# Substitutions in a minibinder against a bacterial anti-sigma factor antagonist

Target, a bacterial anti-sigma factor antagonist (possibly a single domain of it): MIGVKGLFSVKDFFWEYIVKLDKREEKGVMIVTASEKIDGITSPELENFLTDLIQKTTSNIILDCSDLKYISSAGLRVVLVTAKKLRAQNRELFLSGLNGPAKDVFQLSGFYSILKIFDTTAQALEQE

Starting minibinder: MTREEYEALKKRLEKVQRENFGKFLRYLSDGDEDDEELDEEIRDLQNYQFGLLDRIIAYLRSQ

The two are predicted to dock like this:
Amino acid sequence: MIGVKGLFSVKDFFWEYIVKLDKREEKGVMIVTASEKIDGITSPELENFLTDLIQKTTSNIILDCSDLKYISSAGLRVVLVTAKKLRAQNRELFLSGLNGPAKDVFQLSGFYSILKIFDTTAQALEQE
Amino acid sequence: MTREEYEALKKRLEKVQRENFGKFLRYLSDGDEDDEELDEEIRDLQNYQFGLLDRIIAYLRSQ
């Protein structure tokens, strides 16, 4: 059984398809933490998570990107659709903590001018 | 892709974003979720803009 260490090499390929999603509530606002990578493979998981959350809550939602290392155009599409769905219910999507390559993608996408993006979750929580 | 081509692509992306800024704002503020024509226009616009964006990102990551 010890000789099956080669399976860890195969398992290492799966790290390229990892997104980690957690949620918590703070001051009556739902905060979703998106970690690792959102791409064409993992973006359906983000979309399903957010859709389920929208159905079960009534508050604004903060997408905390402080641990998000990368996002592709597929992820950007999910973010925009999520913002639209929330706006239709008189709710807002706020983003926070963008840094590194993920921040560069959001800036180049033009999303800073159409979405509500804050440096920190604390700043986003101060919004109404 | 060369640095000159990258700069031209970046300017093209910025121009398209600027020209369609109002359409994206309308999409986000539109309460009518059944507006399939707007949804299709936004999807087509995103496909074009994201195509440019993906090329720009690929260049930057190769540097």
């Amino acid at each position: 059984m010890i000789g099956v260490k080669g399976l860890f090499s195969v398992k290492d390929f799966f790290w390229e398809y990892i997104v980690k999603l957690d949620k918590r509530e703070e001051k009556g606002v739902m905060i979703v933490t998106a970690s690792e990578k959102i791409d064409g493979i993992t973006s359906p998981e983000l979309e399903n998570f957010l859709t389920d959350l929208i159905q079960k809550t009534t508050s604004n939602i903060i997408l905390d990107c402080s641990d998000l290392k990368y996002i592709s155009s597929a992820g950007l599409r999910v973010v925009l659709v999520t913002a639209k769905k929330l706006r239709a219910q008189n709710r807002e999507l706020f983003l926070s903590g963008l840094n590194g390559p993920a921040k560069d993608v959001f800036q180049l996408s033009g999303f800073y001018s159409i979405l509500k993006i804050f440096d920190t979750t604390a700043q986003a929580l101060e919004q109404e | 892709m060369t640095r000159e081509e990258y700069e031209a692509l970046k300017k093209r992306l910025e121009k398209v974003q600027r020209e369609n800024f109002g359409k994206f704002l309308r999409y986000l503020s539109d309460g009518d979720e059944d507006d399939e024509e707007l949804d299709e226009e936004i999807r087509d616009l995103q496909n074009y803009q994201f195509g440019l964006l993906d090329r720009i990102i690929a260049y930057l990551r190769s540097q």

All structures and binding outcomes here were predicted by computation, and none was measured in an experiment.

## Step 1: K10R

K10R left predicted affinity essentially unchanged, so the starting design remained the baseline. Lys10, in the binder's first helix, had no lasting contact with the target. The longer arginine reached the target's Leu108, apparently without adding much.

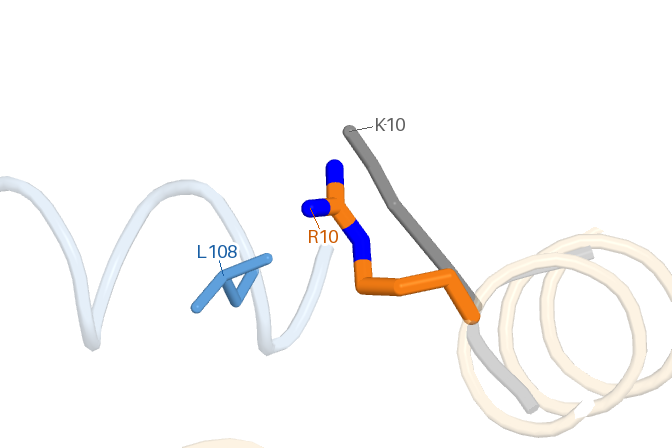
K10R beside the target's Leu108, with the old side chain in gray, the new one in orange and target residues in blue. Throughout, dashed lines are the polar contacts of just the one model drawn; the text counts only contacts that most of the models share.

## Step 2: L28E, E33D and I42V

With L28E, E33D and I42V, predicted affinity fell sharply, and the set was discarded. The binder's Leu28, in the first helix, had nestled against the target's Leu80, Ala83, Lys84 and Ile114. Glutamate traded that packing for a salt bridge to the target's Arg87. The shorter Asp33 in the loop and Val42 in the second helix lost their contacts, and the binder shifted, giving up backbone hydrogen bonds to the target's Lys84. Putting a charge on a largely hydrophobic patch was the likeliest cause, though it was not tested alone.

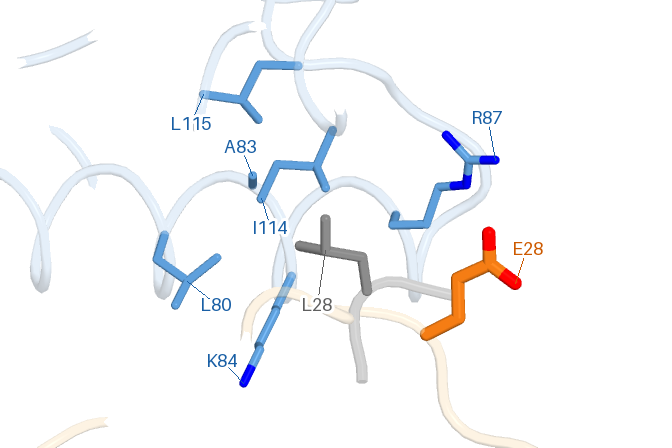
L28E among the target's Leu80, Ala83, Lys84, Arg87, Ile114 and Leu115.

## Step 3: N47H

N47H made no real difference to predicted affinity and was not kept. Asn47, in the binder's second helix, had formed a hydrogen bond with the target's Arg77, whereas histidine made no persistent contact. That bond therefore seemed dispensable.

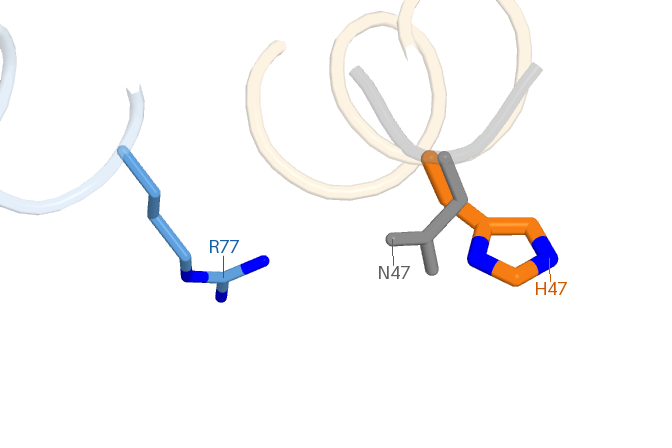
N47H near the target's Arg77.

## Step 4: S29A, D30L and Q46Y

The design carrying S29A, D30L and Q46Y was expected to be a weaker binder, and the baseline stood. Ala29 lost serine's faint contact with the target's Arg87. In the loop, Leu30 no longer made a backbone hydrogen bond to the target's Lys84, although the binder's Gly31 picked one up. In the second helix, Tyr46 still lay against the target's Arg77, but hydrogen-bonded to the backbone of the target's Ser73 instead of to that arginine. The loss could not be assigned to any one substitution.

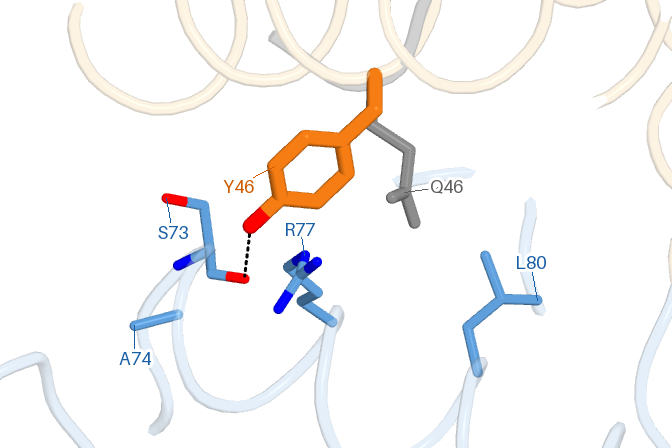
Q46Y with the target's Ser73, Ala74, Arg77 and Leu80.

## Step 5: L13M

Predicted affinity fell with L13M, which was dropped. Leu13, in the binder's first helix, only grazed the target's Leu108, and methionine brushed both that residue and Ser109. These similar contacts did not explain the decline.

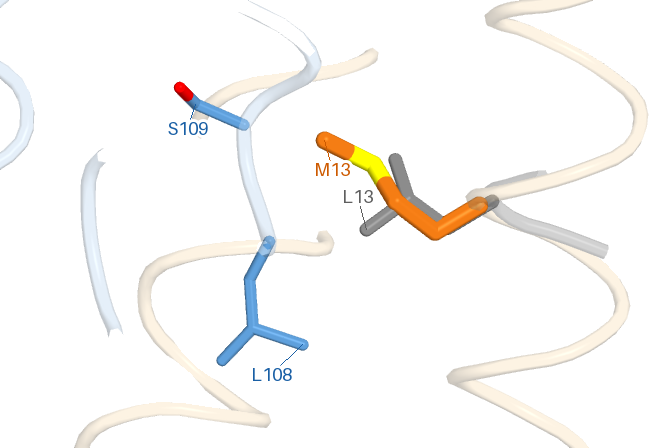
L13M next to the target's Leu108 and Ser109.

## Step 6: D35N

D35N was expected to bind about as well as the baseline and was not adopted. Neither aspartate nor asparagine at this loop position engaged the target, which probably explains why removing the charge mattered so little.

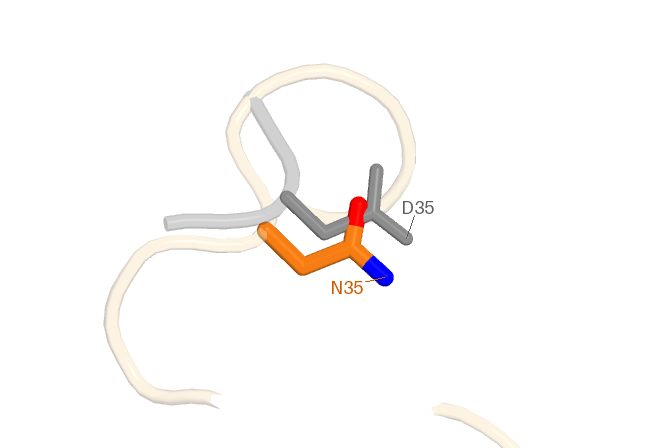
D35N, with no target residue near enough to be shown.

## Step 7: R26E, D30Y and R55K

Predicted affinity held level with R26E, D30Y and R55K, and the baseline stayed. Binder positions 26 and 55, one in each helix, had no regular target contact before or after. Tyr30 preserved aspartate's hydrogen bond to the target's Lys84. Because that bond came from the binder's backbone, a very different side chain could support it.

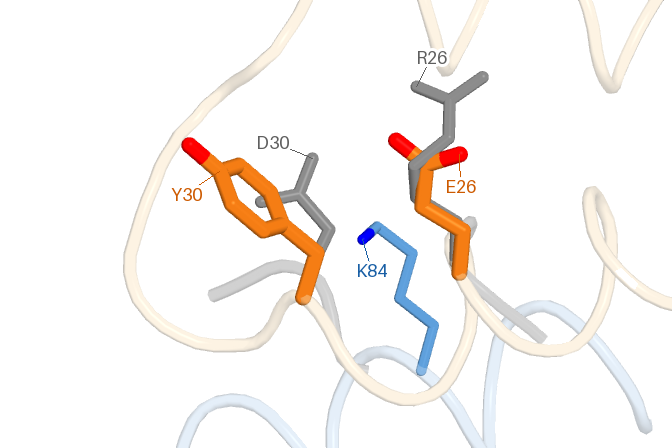
D30Y and R26E, shown with the target's Lys84.

## Step 8: Y27F, I42R and N47P

Y27F, I42R and N47P together caused a steep fall in predicted affinity and were rejected. No reliable complex could be modelled, so the new contacts were unknown. The binder's Tyr27 had rested on the target's Leu80 and Lys84, Ile42 had skimmed that same leucine, and Asn47 had bonded to the target's Arg77. Since histidine had been tolerated at position 47, a helix-breaking proline was a better suspect than the lost bond. Arg42 may also have been unwelcome near the target's leucine and positive charges.

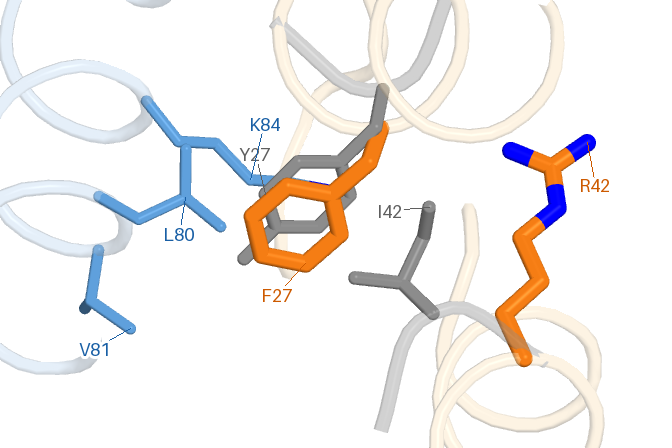
Y27F and I42R with the target's Leu80, Val81 and Lys84.

## Step 9: Q17D

The Q17D variant was expected to be a far weaker binder and was set aside. Gln17, in the binder's first helix, had hydrogen-bonded to the backbone of the target's Leu108 and Ser109. With aspartate, the binder could not be placed with any certainty. Glutamine's amide can donate hydrogen bonds to backbone carbonyls, whereas aspartate is shorter, negatively charged and normally unable to donate. That mismatch plausibly accounted for the loss.

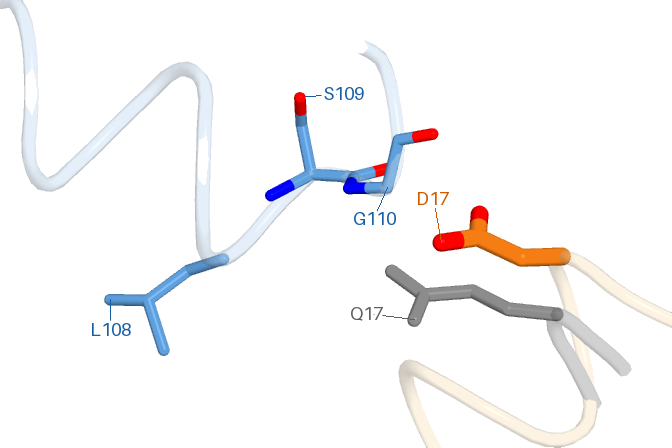
Q17D, laid onto the baseline pose, beside the target's Leu108, Ser109 and Gly110.

## Step 10: D30N, Q46N and L53P

Predicted affinity plunged with D30N, Q46N and L53P, so none was kept. The variant had no trustworthy bound structure. In the baseline, the binder's Asp30 and Gln46 had engaged the target's Lys84 and Arg77, respectively, while Leu53 sat against the target's Leu108 and Ser109. Proline probably did the most harm, since it would both remove the leucine's packing and interrupt the second helix, but the other substitutions could have contributed.

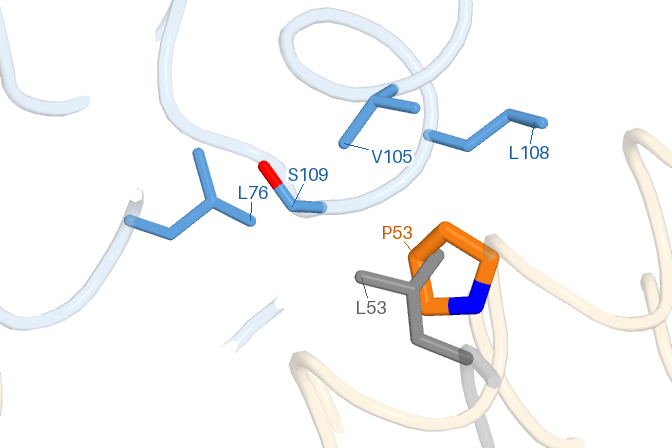
L53P with the target's Leu76, Val105, Leu108 and Ser109.

## Step 11: R61F

R61F lowered predicted affinity and was discarded. Arg61, near the end of the binder's second helix, had leaned on the target's Tyr70. Phenylalanine kept that contact and added the target's Pro101. Other contacts rearranged, however: the binder's Leu53, Asp30 and Glu33 lost their links to the target's Leu108, Lys84 and Ala88, respectively. These losses may have outweighed the gains, which included a backbone hydrogen bond to the target's Ser73.

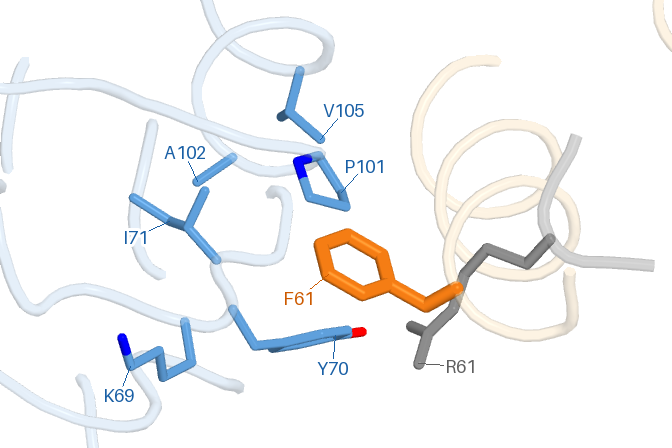
R61F with nearby target residues, including Tyr70, Pro101 and Val105.

## Step 12: L25I, L53H and I57F

Combining L25I, L53H and I57F gave what was expected to be a much weaker binder, and the baseline was retained. No credible binding arrangement emerged. All three original residues had made hydrophobic contacts: Leu25 with the target's Ile114, Leu53 with its Leu108, and Ile57 with its Val105. A more polar histidine and a bulkier phenylalanine on successive turns of the second helix may have spoiled the fit, though the effects were not separated.

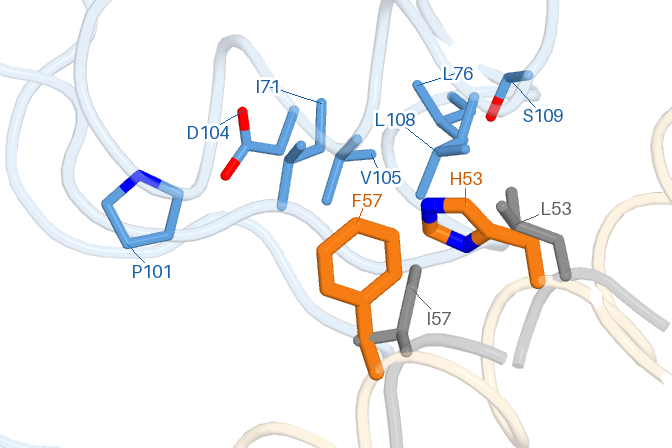
L53H and I57F with target residues including Leu76, Val105, Leu108 and Ser109.

## Step 13: F24Y

F24Y raised predicted affinity, and this design became the baseline. In the binder's first helix, tyrosine covered the target's Leu80 and Ile114 just as phenylalanine had, keeping an aromatic ring on those hydrophobic side chains. No hydrogen bond appeared for the new hydroxyl, and the binder's Arg61 lost touch with the target's Tyr70, so the contacts left the gain unexplained.

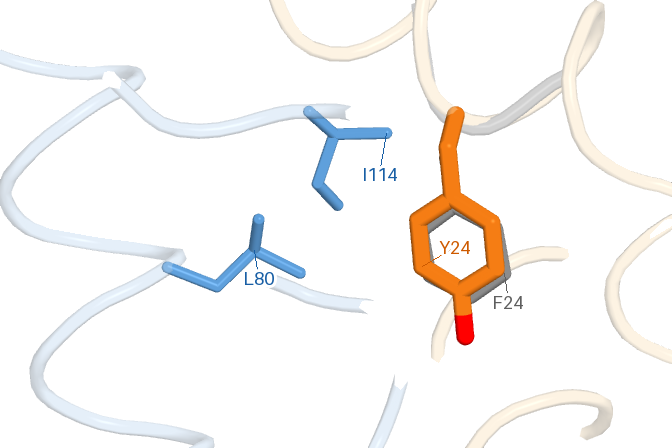
F24Y against the target's Leu80 and Ile114.

## Step 14: L52I

Predicted affinity rose with L52I, which joined F24Y in the baseline. Position 52, in the binder's second helix, made no sustained target contact with either side chain. Elsewhere, the binder's Asp39 gained a salt bridge to the target's Lys84. The benefit was presumably indirect, perhaps from a small adjustment in how the helices sat.

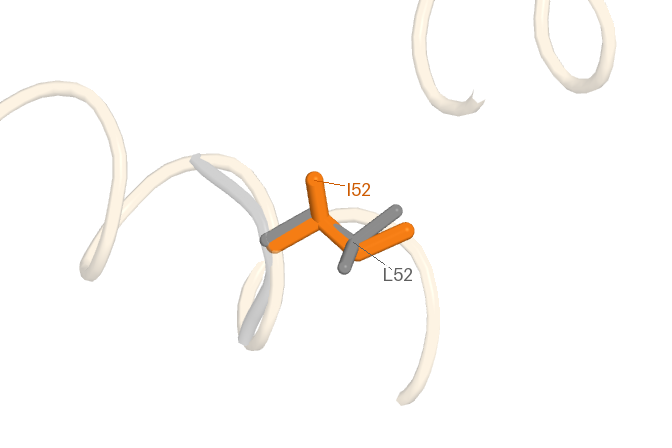
L52I, with no target residue close enough to appear.

## Step 15: Q46Y

Q46Y on its own sent predicted affinity far below the baseline and was rejected. The binder's Gln46 had lain along the target's Arg77, and tyrosine extended that contact to the target's Leu80. The binder's Asp39 lost its salt bridge to the target's Lys84, although Asp30 regained its backbone bond there. The ring may have been too bulky for this site, consistent with the decline in step 4. Touching more of the target did not ensure a better fit.

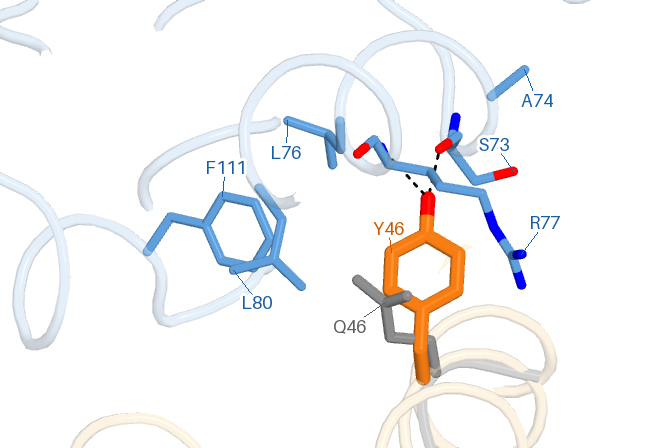
Q46Y among target residues including Ser73, Leu76, Arg77, Leu80 and Phe111.

## Step 16: L13Y, F21L and I56L

With L13Y, F21L and I56L, predicted affinity stayed about the same, and the set was not carried forward. The binder's Tyr13 met the target's Ser109 and hydrogen-bonded to its backbone, while Leu56 pressed more fully on the target's Leu108 than isoleucine had. Meanwhile, Leu21 kept only a light touch on the target's Ser113 and Ile114, which phenylalanine had covered, and the binder's Gln17 lost its hydrogen bonds. Gains and losses may have cancelled.

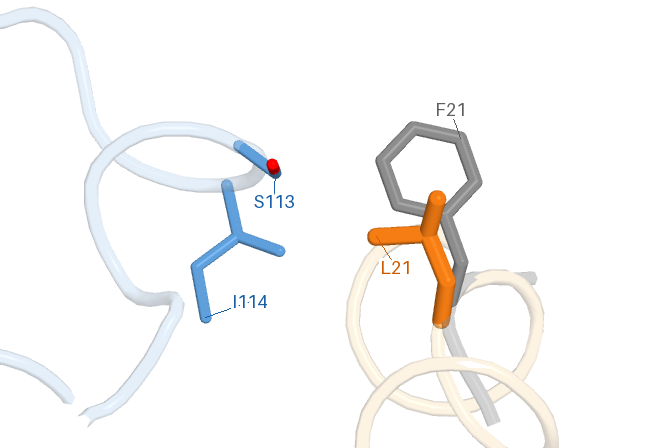
F21L beside the target's Ser113 and Ile114.

## Step 17: R26E, I57V and L60Q

The design with R26E, I57V and L60Q was expected to be a stronger binder, and all three entered the baseline. Glu26 stayed clear of the target, and Gln60, like the leucine before it, only brushed the target's Leu108. In the second helix, the smaller Val57 contacted the target's Tyr70 instead of its Val105. The binder's Tyr24 now also reached the target's Phe111, and Asp30 replaced Asp39 as the salt-bridge partner of the target's Lys84, adding a backbone hydrogen bond too. The binder may have settled more snugly, but no single substitution could be credited.

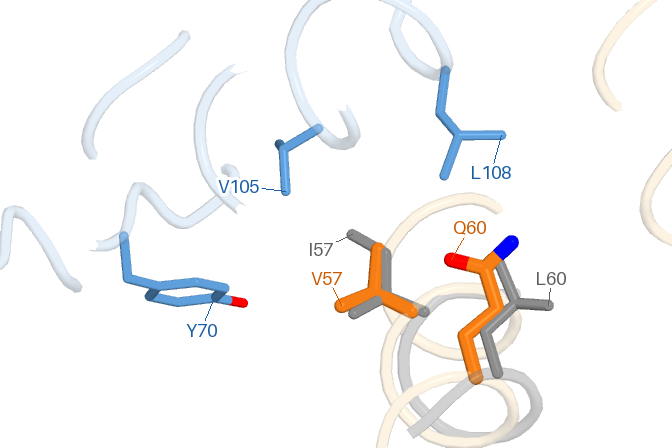
I57V and L60Q with the target's Tyr70, Val105 and Leu108.

## Step 18: K10R, E33L and R55K

K10R, E33L and R55K brought no appreciable change in predicted affinity and were left out. The binder's Arg10 again reached the target's Leu108, and position 55 remained out of contact. In the loop, Leu33 spread over the target's Lys84, Lys85 and Ala88, where glutamate had met only the alanine. Extra packing at this edge of the interface appeared to offer little.

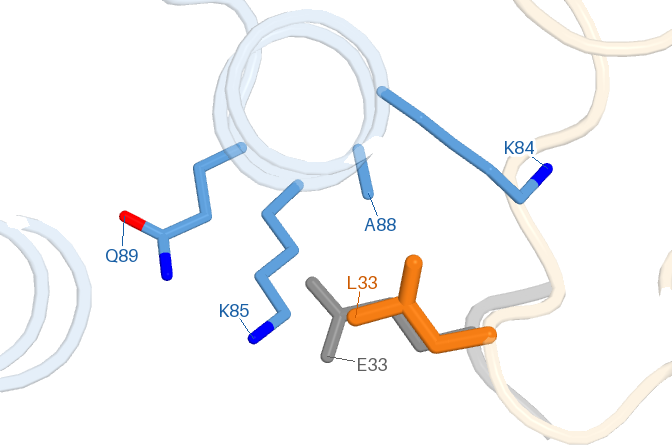
E33L with the target's Lys84, Lys85, Ala88 and Gln89.

## Step 19: Y24L

Y24L reduced predicted affinity, so the baseline kept its tyrosine. The binder's Tyr24 had spanned the target's Leu80, Phe111 and Ile114, whereas leucine reached only Ile114. The binder's Gln49 also lost a hydrogen bond to the backbone of the target's Ser109. Leucine was probably too small to cover this hydrophobic patch.

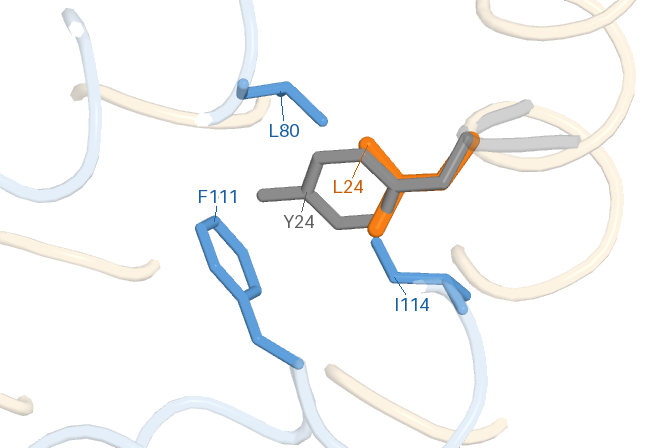
Y24L with the target's Leu80, Phe111 and Ile114.

## The final design and what the target favored

The best design came from step 17 and carried F24Y, R26E, L52I, I57V and L60Q. It was expected to be a far stronger binder than the starting design, and its interface was modelled with confidence.

Final sequence: MTREEYEALKKRLEKVQRENFGKYLEYLSDGDEDDEELDEEIRDLQNYQFGILDRIVAYQRSQ

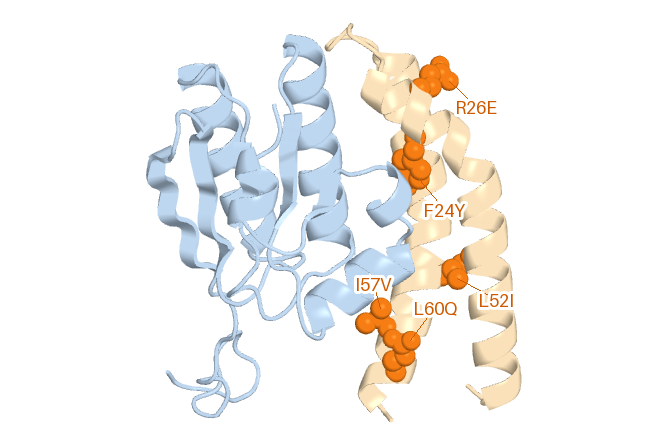
The final complex, with the target in pale blue, the binder in pale orange and the side chains that differ from the start as orange spheres.

The predictions favored hydrophobic coverage of the target's Leu80, Phe111 and Ile114. The binder's first helix supplied it through Phe21, Tyr24, Tyr27 and Leu28, with tyrosine preferred at position 24 over both phenylalanine and leucine. On the binder's second helix, Phe50 covered the target's Leu76, Arg77 and Phe111, Leu53 and Ile56 met its Leu108, and Val57 and Arg61 rested on its Tyr70.

Around this core, the models favored a neutral hydrogen-bond donor at binder position 17, facing the backbone of the target's Leu108 and Ser109, and glutamine over tyrosine at position 46, beside the target's Arg77. An acidic partner for the target's Lys84 accompanied the later gains, while binder positions 10, 35, 47 and 55 tolerated some change.

The predictions argued against Asp17, Tyr46, Met13 and Phe61 in the binder, each tested alone. With less certainty, because they came in combinations, they also disfavored a charge at position 28, proline within the second helix, and histidine at 53 together with phenylalanine at 57. Added contacts at the rim generally brought no predicted benefit.